The starting design was a 123-residue nanobody with no settled way of sitting on its target, a peptidase S24/S26A/S26B/S26C domain-containing protein from Candidatus Curtissbacteria. Every structure and every effect on binding here was a computational judgment, not a measurement.

The target sequence was: MRLLPFSRFIVHEHSMIPAYKPGDHVLTFNWSLPRVGDVVVFMQQGKSFIKRIEKVENGEVFISGDNKKESAKFSPIDQKDIIGKVIFRY

The nanobody began as: EVQLVESGGGLVQAGGSLRLFCAASGFTVSDYSISWLRQAPGKRREWVALITSGGDTYYADSVKDRFTISRDNAKNTVSLQMNSLKPEDTAIYFCARYDPDSDEVGPPDEEYWGQGTQVTVSS

Co-folded model of the target and the binder:
């Protein structure tokens, strides 16, 4: 479980356009379980990402970006790598 | 030190054009995604355009087909060509860089941006 229940992030990139745009501030709730449709911030190899959960299977979380101009596929992430669920944009 | 300096703003009539420049120092612009944002008086900061390190470009719907973001690696600058300007484009324009170690998101203290340049579009 994360030490803090909330974290703040600024969106840097384009993968979640139009839902989240560069410069948007987001607040995460860090004590939630992953569910399909949630937008999450997660960490891999020291880098932070924002993506939408498409499917959860056997502790694996399948993710995608909202931006239709992006065609990149992502490997599933481990549930433990999720920092938190985005609950506000401001 | 990392610095971004915006320039090229000014007063222009509706339908006119301006080109903004973002001069970067302390880092290589082609290594980062660089955004233009704008803020009108009494309004929240609004994203305008993005150029990725790979050279792909993205635009807010309100400026699509009128604005073009581009990068000059030799001059270490990013520019924003603004055509068909409207009074609602009036704002202070900022360029921003985000830390590459936080690929898509990062904490608020990893945001770099300049002082901004004023664009005023008269009707």
């Amino acid at each position: 479980m994360r030490l803090l229940p909330f974290s703040r992030f600024i969106v840097h990139e384009h993968s979640m356009i139009p839902a989240y745009k560069p410069g948007d501030h987001v607040l995460t709730f860090n004590w939630s379980l992953p569910r399909v449709g949630d937008v999450v911030v997660f960490m891999q190899q020291g880098k932070s990402f924002i993506k939408r959960i498409e499917k959860v299977e056997n502790g694996e979380v399948f993710i995608s970006g909202d931006n239709k101009k992006e065609s990149a596929k992502f490997s599933p992430i481990d549930q433990k790598d999720i920092i938190g669920k985005v609950i506000f944009r401001y | 030190e990392v610095q971004l300096v915006e320039s090229g703003g000014g007063l222009v009539q509706a339908g006119g054009s301006l080109r903004l420049f973002c001069a970067a120092s302390g880092f290589t612009v082609s290594d980062y995604s660089i955004s233009w944002l704008r803020q009108a008086p009494g309004k929240r900061r609004e994203w305008v355009a993005l150029i990725t390190s790979g050279g792909d470009t993205y635009y807010a719907d309100s400026v699509k087909d009128r604005f073009t973001i581009s990068r000059d690696n030799a001059k270490n600058t990013v520019s924003l060509q603004m055509n068909s300007l409207k009074p609602e484009d009036t704002a202070i324009y900022f360029c921003a860089r985000y830390d590459p170690d936080s690929d898509e998101v990062g904490p608020p203290d990893e945001e770099y941006w300049g002082q901004g340049t004023q664009v005023t579009v008269s009707s």

Residues were numbered sequentially along each chain, without an antibody numbering scheme. Each trial made one or two swaps in the best binder so far, called the parent.

Trial 1 paired Tyr58Gln in the binder's CDR2 loop with Val105Trp in CDR3, and the modelled interaction got weaker. One swap traded an aromatic ring for a flexible amide, and the other put a bulky indole in place of a compact branched group. Neither parent nor variant could be placed reliably on the target, so no contact explained the loss.

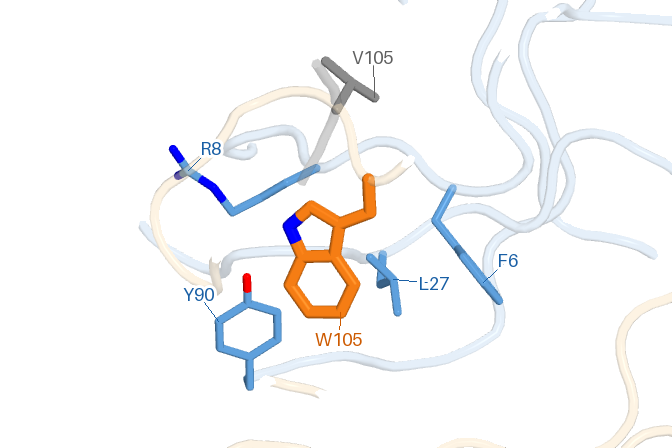
Val105Trp near target Phe6, Arg8, Leu27 and Tyr90, with the old binder laid onto the new pose, the old side chain gray, the new one orange and target residues blue. These views use one predicted model apiece and draw its polar contacts as dashes; the text counts only contacts that most of the models share.

Trial 2 combined Ser33Arg in CDR1 with Pro108Ile in CDR3 and was predicted to be deleterious. It added a long, positively charged side chain to one loop and removed a backbone-stiffening ring from the other. The pose stayed uncertain, and either change could have been responsible.

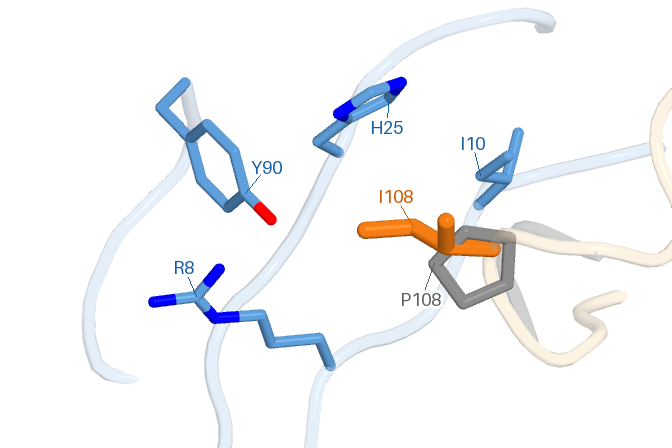
Pro108Ile beside target Arg8, Ile10, His25 and Tyr90.

In trial 3, Leu50Ile in CDR2 and Val105Pro in CDR3 were together predicted to weaken binding. Isoleucine kept leucine's size but moved its branch closer to the backbone, while proline removed a backbone NH and restricted the loop's shape. Without a dependable pose, neither could be tied to a target contact.

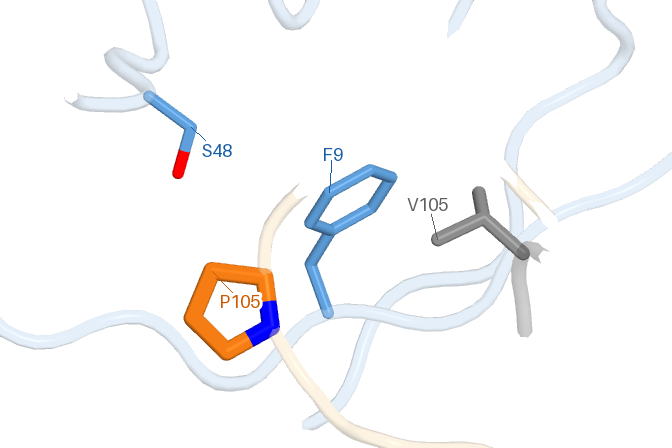
Val105Pro near target Phe9 and Ser48, with the old binder laid onto the new pose.

Trial 4 changed two CDR3 neighbours, Asp103Pro and Glu104Asp, and the pair was predicted to be deleterious. One acid became a rigid ring, and the next lost a methylene while keeping its charge. The binder still had no clear footing, and the two effects could not be separated.

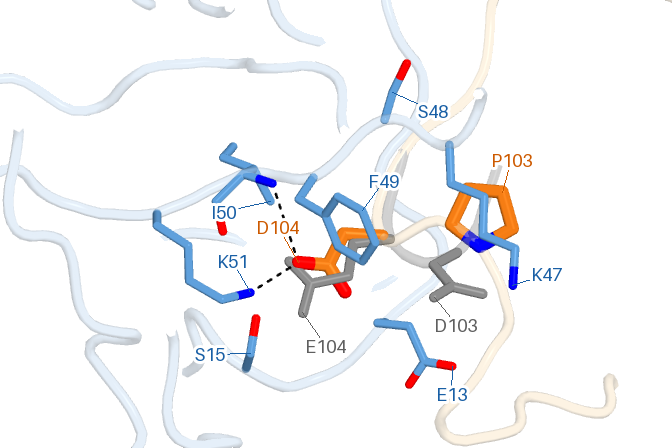
Asp103Pro and Glu104Asp with target Glu13, Ser15 and Lys47 through Lys51.

With Tyr58Thr and Glu104Pro in trial 5, the modelled interaction got weaker. CDR2 gave up a broad aromatic surface, and CDR3 lost both a negative charge and a backbone hydrogen-bond donor. Any of these might have mattered, but the placement was too uncertain to tell.

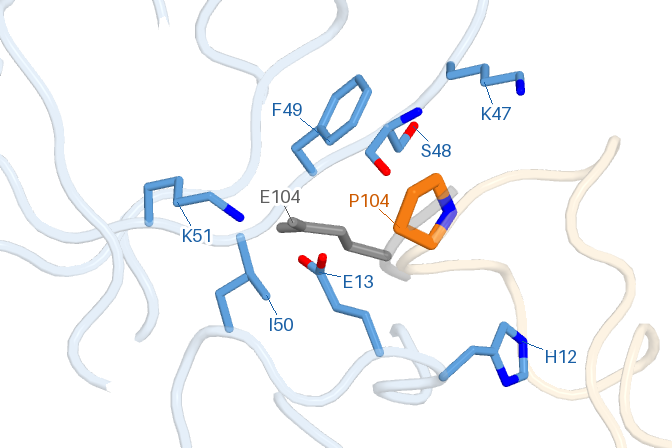
Glu104Pro among target His12, Glu13 and Lys47 through Lys51.

Trial 6 made the single CDR1 swap Ile34Thr, which was predicted to weaken binding. This position usually points into a nanobody's core, so a smaller, more polar side chain may have supported the loop less well. That was an inference from the fold, as there were no trustworthy contacts to examine.

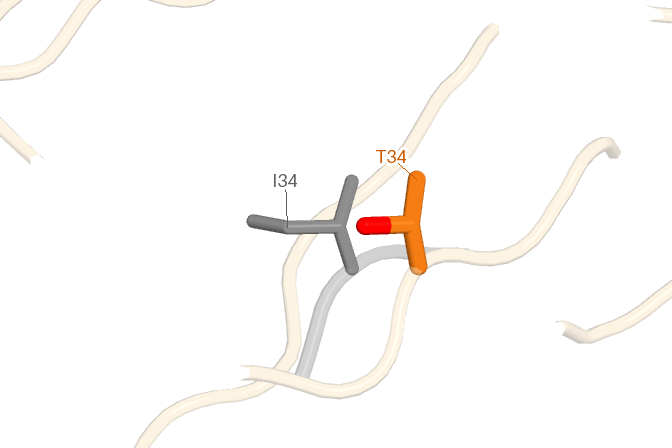
Ile34Thr, with no target residue close enough to be drawn.

Tyr58Phe, alone in trial 7, was predicted to be deleterious. The ring stayed and only its hydroxyl went, which suggested that the polar tip of this CDR2 tyrosine was useful. The unsettled pose could not identify a partner for it.

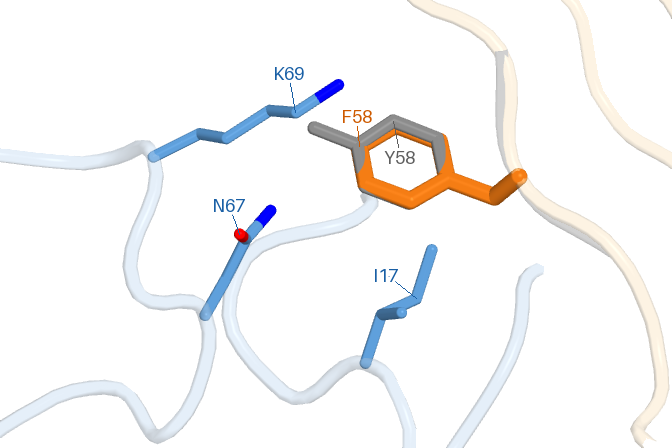
Tyr58Phe near target Ile17, Asn67 and Lys69, with the old binder laid onto the new pose.

Trial 8 made Tyr58Leu, and the modelled interaction again got weaker. Leucine offered a greasy side chain with neither the flat ring nor the hydroxyl. There was still no reliable pose, but taken with phenylalanine, it implied that hydrophobicity alone did not replace tyrosine.

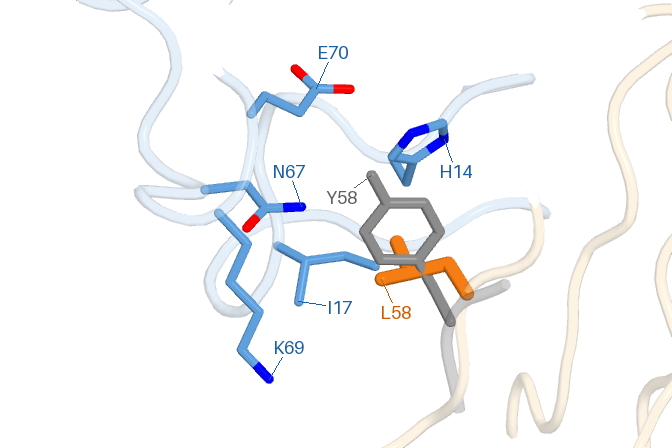
Tyr58Leu beside target His14, Ile17, Asn67, Lys69 and Glu70.

Trial 9 brought Tyr98Asn and Gly106Leu into CDR3 and was predicted to weaken binding. An aromatic side chain shrank to a small amide, while a flexible glycine gained bulk. No dependable contacts accounted for the result, and the starting design remained the parent.

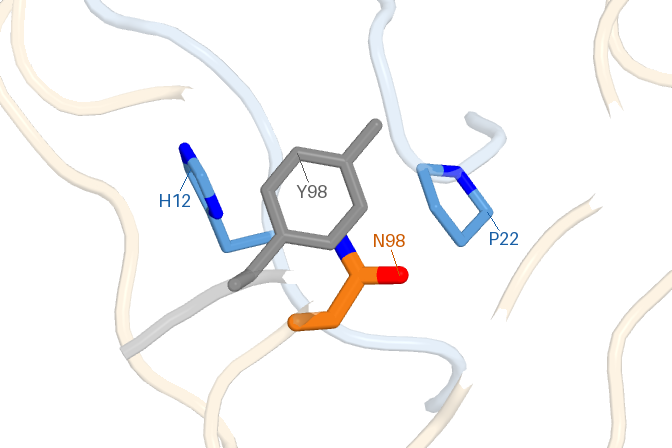
Tyr98Asn near target His12 and Pro22, with the old binder laid onto the new pose.

Trial 10 made Asp103Ala in CDR3, and the modelled interaction got much stronger. The binder now took a well-defined pose, with its Ala103 resting against Lys47 and Phe49 on a target strand. A methyl group plausibly suited the phenyl ring and the lysine's hydrocarbon stem better than a carboxylate, which is costly to strip of water. Removing one acid from a very acidic loop may also have eased repulsion within it. This variant became the parent.

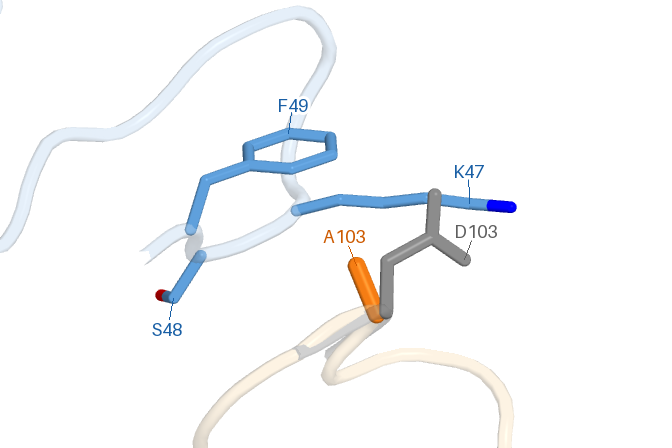
Asp103Ala beside target Lys47, Ser48 and Phe49.

In trial 11, the CDR3 swaps Gly106Ser and Glu111His were predicted to be deleterious. Serine kept glycine's backbone-to-backbone hydrogen bond with target Ile10, and histidine leaned on that same residue, as glutamate had. Elsewhere, binder Thr52 gained contact with target His14, binder Tyr58 met target Ile17, and the backbone of binder Val105 bonded to target His12. However, Tyr58 lost its hydrogen bond to target His14. That loss, or reduced flexibility at position 106, may have outweighed the gains, though the contacts gave no clear answer.

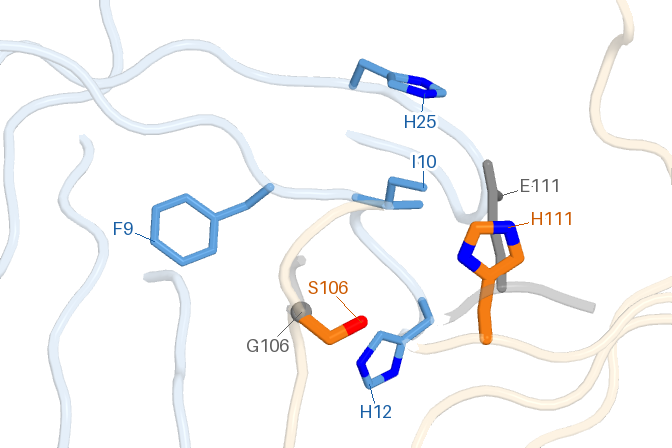
Gly106Ser and Glu111His with target Phe9, Ile10, His12 and His25.

Leu50Lys, in trial 12, was predicted to weaken binding greatly. In the parent, this CDR2 leucine nestled against target Glu13, His14 and Pro22, and with lysine the binder no longer held a definite pose. A nearby glutamate might have seemed inviting for a positive charge, but the likely cost was burying that charge where a nonpolar side chain had fitted.

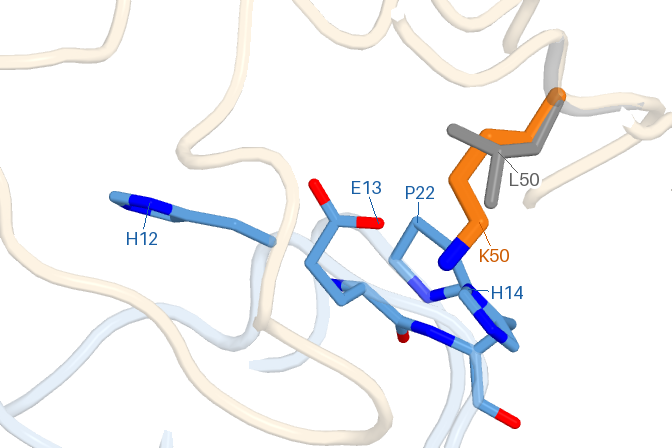
Leu50Lys near target His12, Glu13, His14 and Pro22, with the variant laid onto the parent's pose.

Trial 13 joined Glu104Asp with Gly106Ile, and the modelled interaction got much weaker. The parent's Glu104 had made backbone hydrogen bonds with target His12 and Ser48 and lain against target Glu13 and Phe49. Its side chain bonded to the target's Ser15 and Ile50 backbone and formed a salt bridge with target Lys51. Binder Gly106 had paired its backbone with target Ile10. The variant had no reliable pose, perhaps because the shorter acid shifted that network or because isoleucine crowded a close backbone approach. This trial alone could not say which.

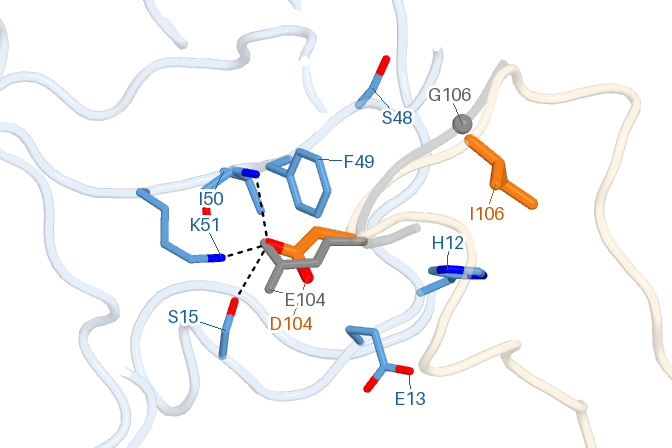
Glu104Asp and Gly106Ile with target His12, Glu13, Ser15 and Ser48 through Lys51.

Trial 14, with Leu50Val in CDR2 and Ser102Arg in CDR3, was predicted to be strongly deleterious. The defined pose was lost. Valine may have been too short to fill leucine's place against target Glu13, His14 and Pro22. Alternatively, where serine had only grazed target His12 and Ser48, arginine may have brought too much bulk and positive charge near a lysine-bearing target strand.

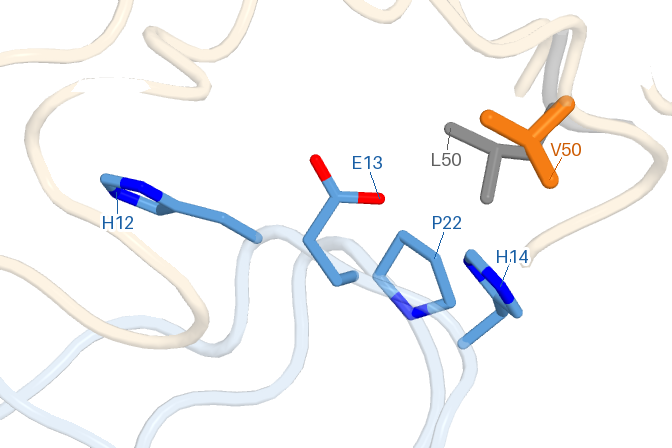
Leu50Val beside target His12, Glu13, His14 and Pro22.

Trial 15 combined Ser102Gly with Glu104Asp and was predicted to strengthen binding. Binder position 102 stayed at the fringe, now brushing target Lys47 and Phe49. Binder Asp104 kept the glutamate's hydrogen bonds and its salt bridge with target Lys51, added a backbone bond with target Glu13, and lay against target Phe49 and Ile50. The backbone of binder Asp101 also gained a bond to target Lys47, while binder Ala103 lost contact with that lysine and binder Leu50 with target Glu13.

Aspartate could evidently serve at 104, which pointed toward Gly106Ile as the likelier problem in trial 13. Glycine at 102 may have let the loop settle around the shorter acid, but neither swap could take the credit alone. Both were carried forward.

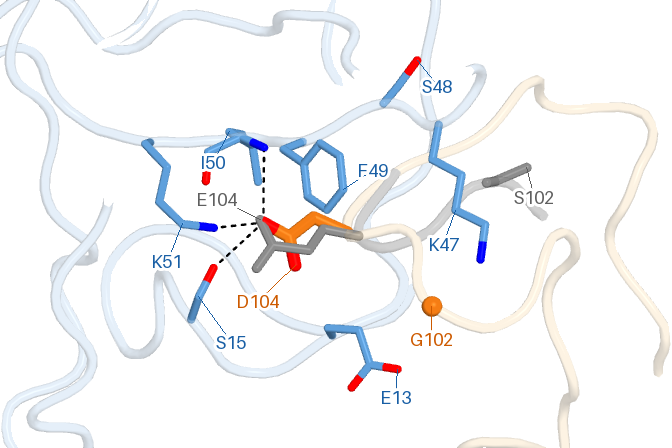
Ser102Gly and Glu104Asp with target Glu13, Ser15 and Lys47 through Lys51.

With Asp101Ser and Asp104Tyr in trial 16, the modelled interaction got far weaker. The binder could no longer be placed with confidence. Its Asp101 had reached target Lys47 through the backbone, which serine could in principle also do. Tyrosine at 104, however, could not form the salt bridge with target Lys51 and needed much more room. That made it the likelier cause, although it was not tested alone.

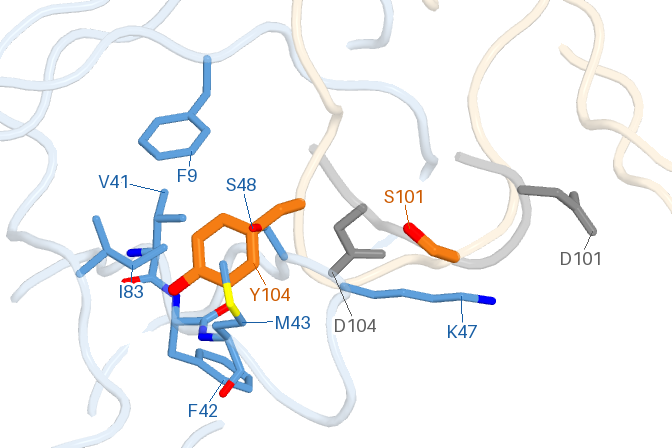
Asp101Ser and Asp104Tyr near target Phe9, Val41, Lys47 and Ser48, with the variant laid onto the parent's pose.

Trial 17 made Tyr58Asn, which was predicted to weaken binding sharply. The parent's tyrosine had lain against target His14 and Lys69 and hydrogen-bonded to target Glu70, whereas asparagine kept only the His14 contact. It was apparently too short to span the two target loops, so a polar group without the ring's reach seemed no substitute for tyrosine.

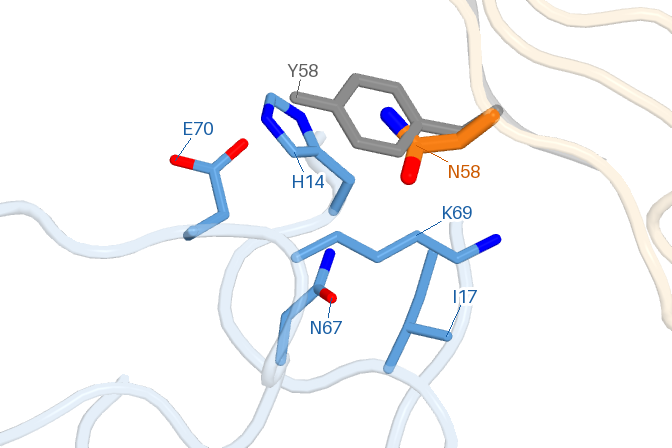
Tyr58Asn beside target His14, Ile17, Asn67, Lys69 and Glu70.

In trial 18, Tyr98His and Asp99Thr in CDR3 were predicted to be highly deleterious. Binder Tyr98 had covered target Ile10 and His12, and the backbone of binder Asp99 had bonded to that histidine. The variant had no settled pose. A smaller, more polar ring may have covered the patch poorly, or branched threonine may have shifted the backbone.

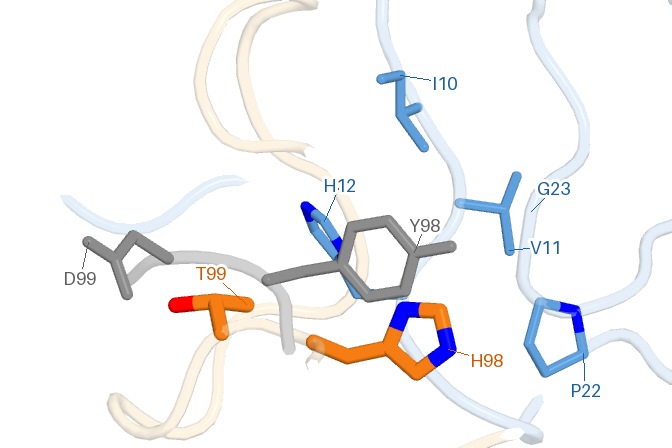
Tyr98His and Asp99Thr with target Ile10, Val11, His12, Pro22 and Gly23.

Trial 19 paired Leu50Ile in CDR2 with Glu110Ser in CDR3 and was predicted to be beneficial. Isoleucine rested against target Glu13, where the parent's leucine had touched target His14. Binder Glu110 had lacked a steady partner, but serine hydrogen-bonded to target His12. The gain came despite losing the bonds from binder Tyr58 to target Glu70 and from the binder's Asp99 backbone to target His12. The small hydroxyl may have suited that histidine better than a long acid, but neither swap was isolated, since Leu50Ile had otherwise appeared only with Val105Pro. Both were kept.

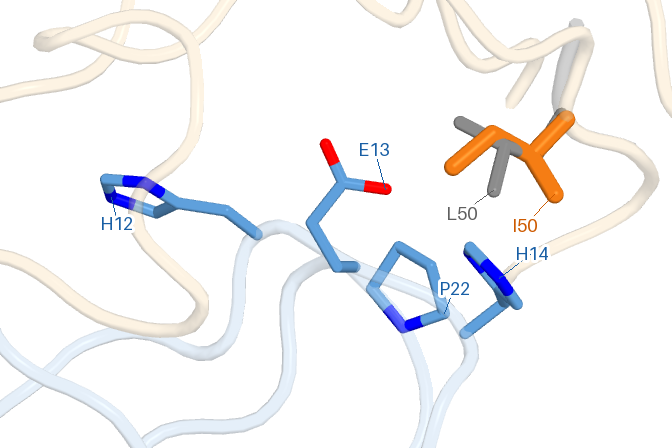
Leu50Ile beside target His12, Glu13, His14 and Pro22.

That variant was the best overall and was predicted to bind far more strongly than the start. It carried Leu50Ile, Ser102Gly, Asp103Ala, Glu104Asp and Glu110Ser, and its modelled interface was well defined.

Its sequence was: EVQLVESGGGLVQAGGSLRLFCAASGFTVSDYSISWLRQAPGKRREWVAIITSGGDTYYADSVKDRFTISRDNAKNTVSLQMNSLKPEDTAIYFCARYDPDGADVGPPDSEYWGQGTQVTVSS

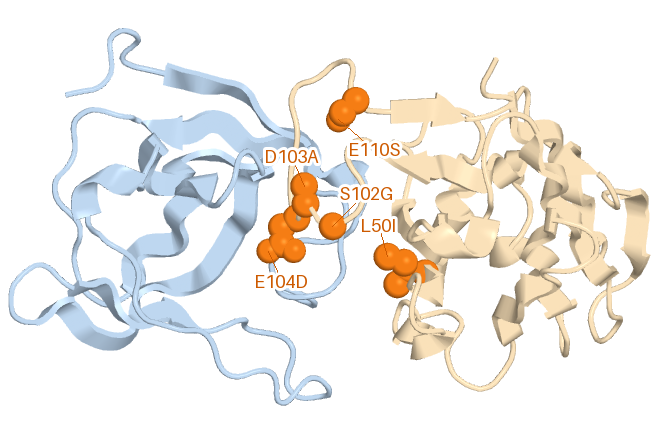
The whole final complex, with the target pale blue, the binder pale orange and side chains that differ from the start as orange spheres.

What the predictions favored against this target was, above all, a CDR3 that met it backbone to backbone through binder positions 104 to 106. A carboxylate at 104 tied together target Ser15, Lys51 and the Ile50 backbone. Binder Val105 sat in a largely hydrophobic patch that included target Phe9, Val11, Val41 and Ile50, and binder Gly106 paired with target Ile10. Small, uncharged residues were favored just before this stretch, with alanine at 103 the only swap predicted to help on its own. Around it, binder Tyr98 covered target Ile10 and His12, binder Ser110 bonded to target His12, and binder Pro108 and Glu111 rested on target Arg8 and Ile10, respectively.

Outside CDR3, the predictions favored a leucine-sized nonpolar side chain at binder position 50 and a tyrosine at 58, which finally spanned target His14, Asn67 and Lys69. Binder Ser33 bonded to target Glu13, and the framework's Trp47 lay against target Ile17, Lys21 and Pro22, though it was never varied.

Single swaps argued against aspartate at binder position 103, lysine at 50, threonine at 34 and replacing Tyr58. Paired swaps argued, less certainly, against losing the acid at 104, replacing Val105 or Tyr98, and adding bulk at 102 or 106. The predictions favored a compact loop lying close along the target's strands, with an acid where the target offered it partners and tyrosines covering the surface nearby.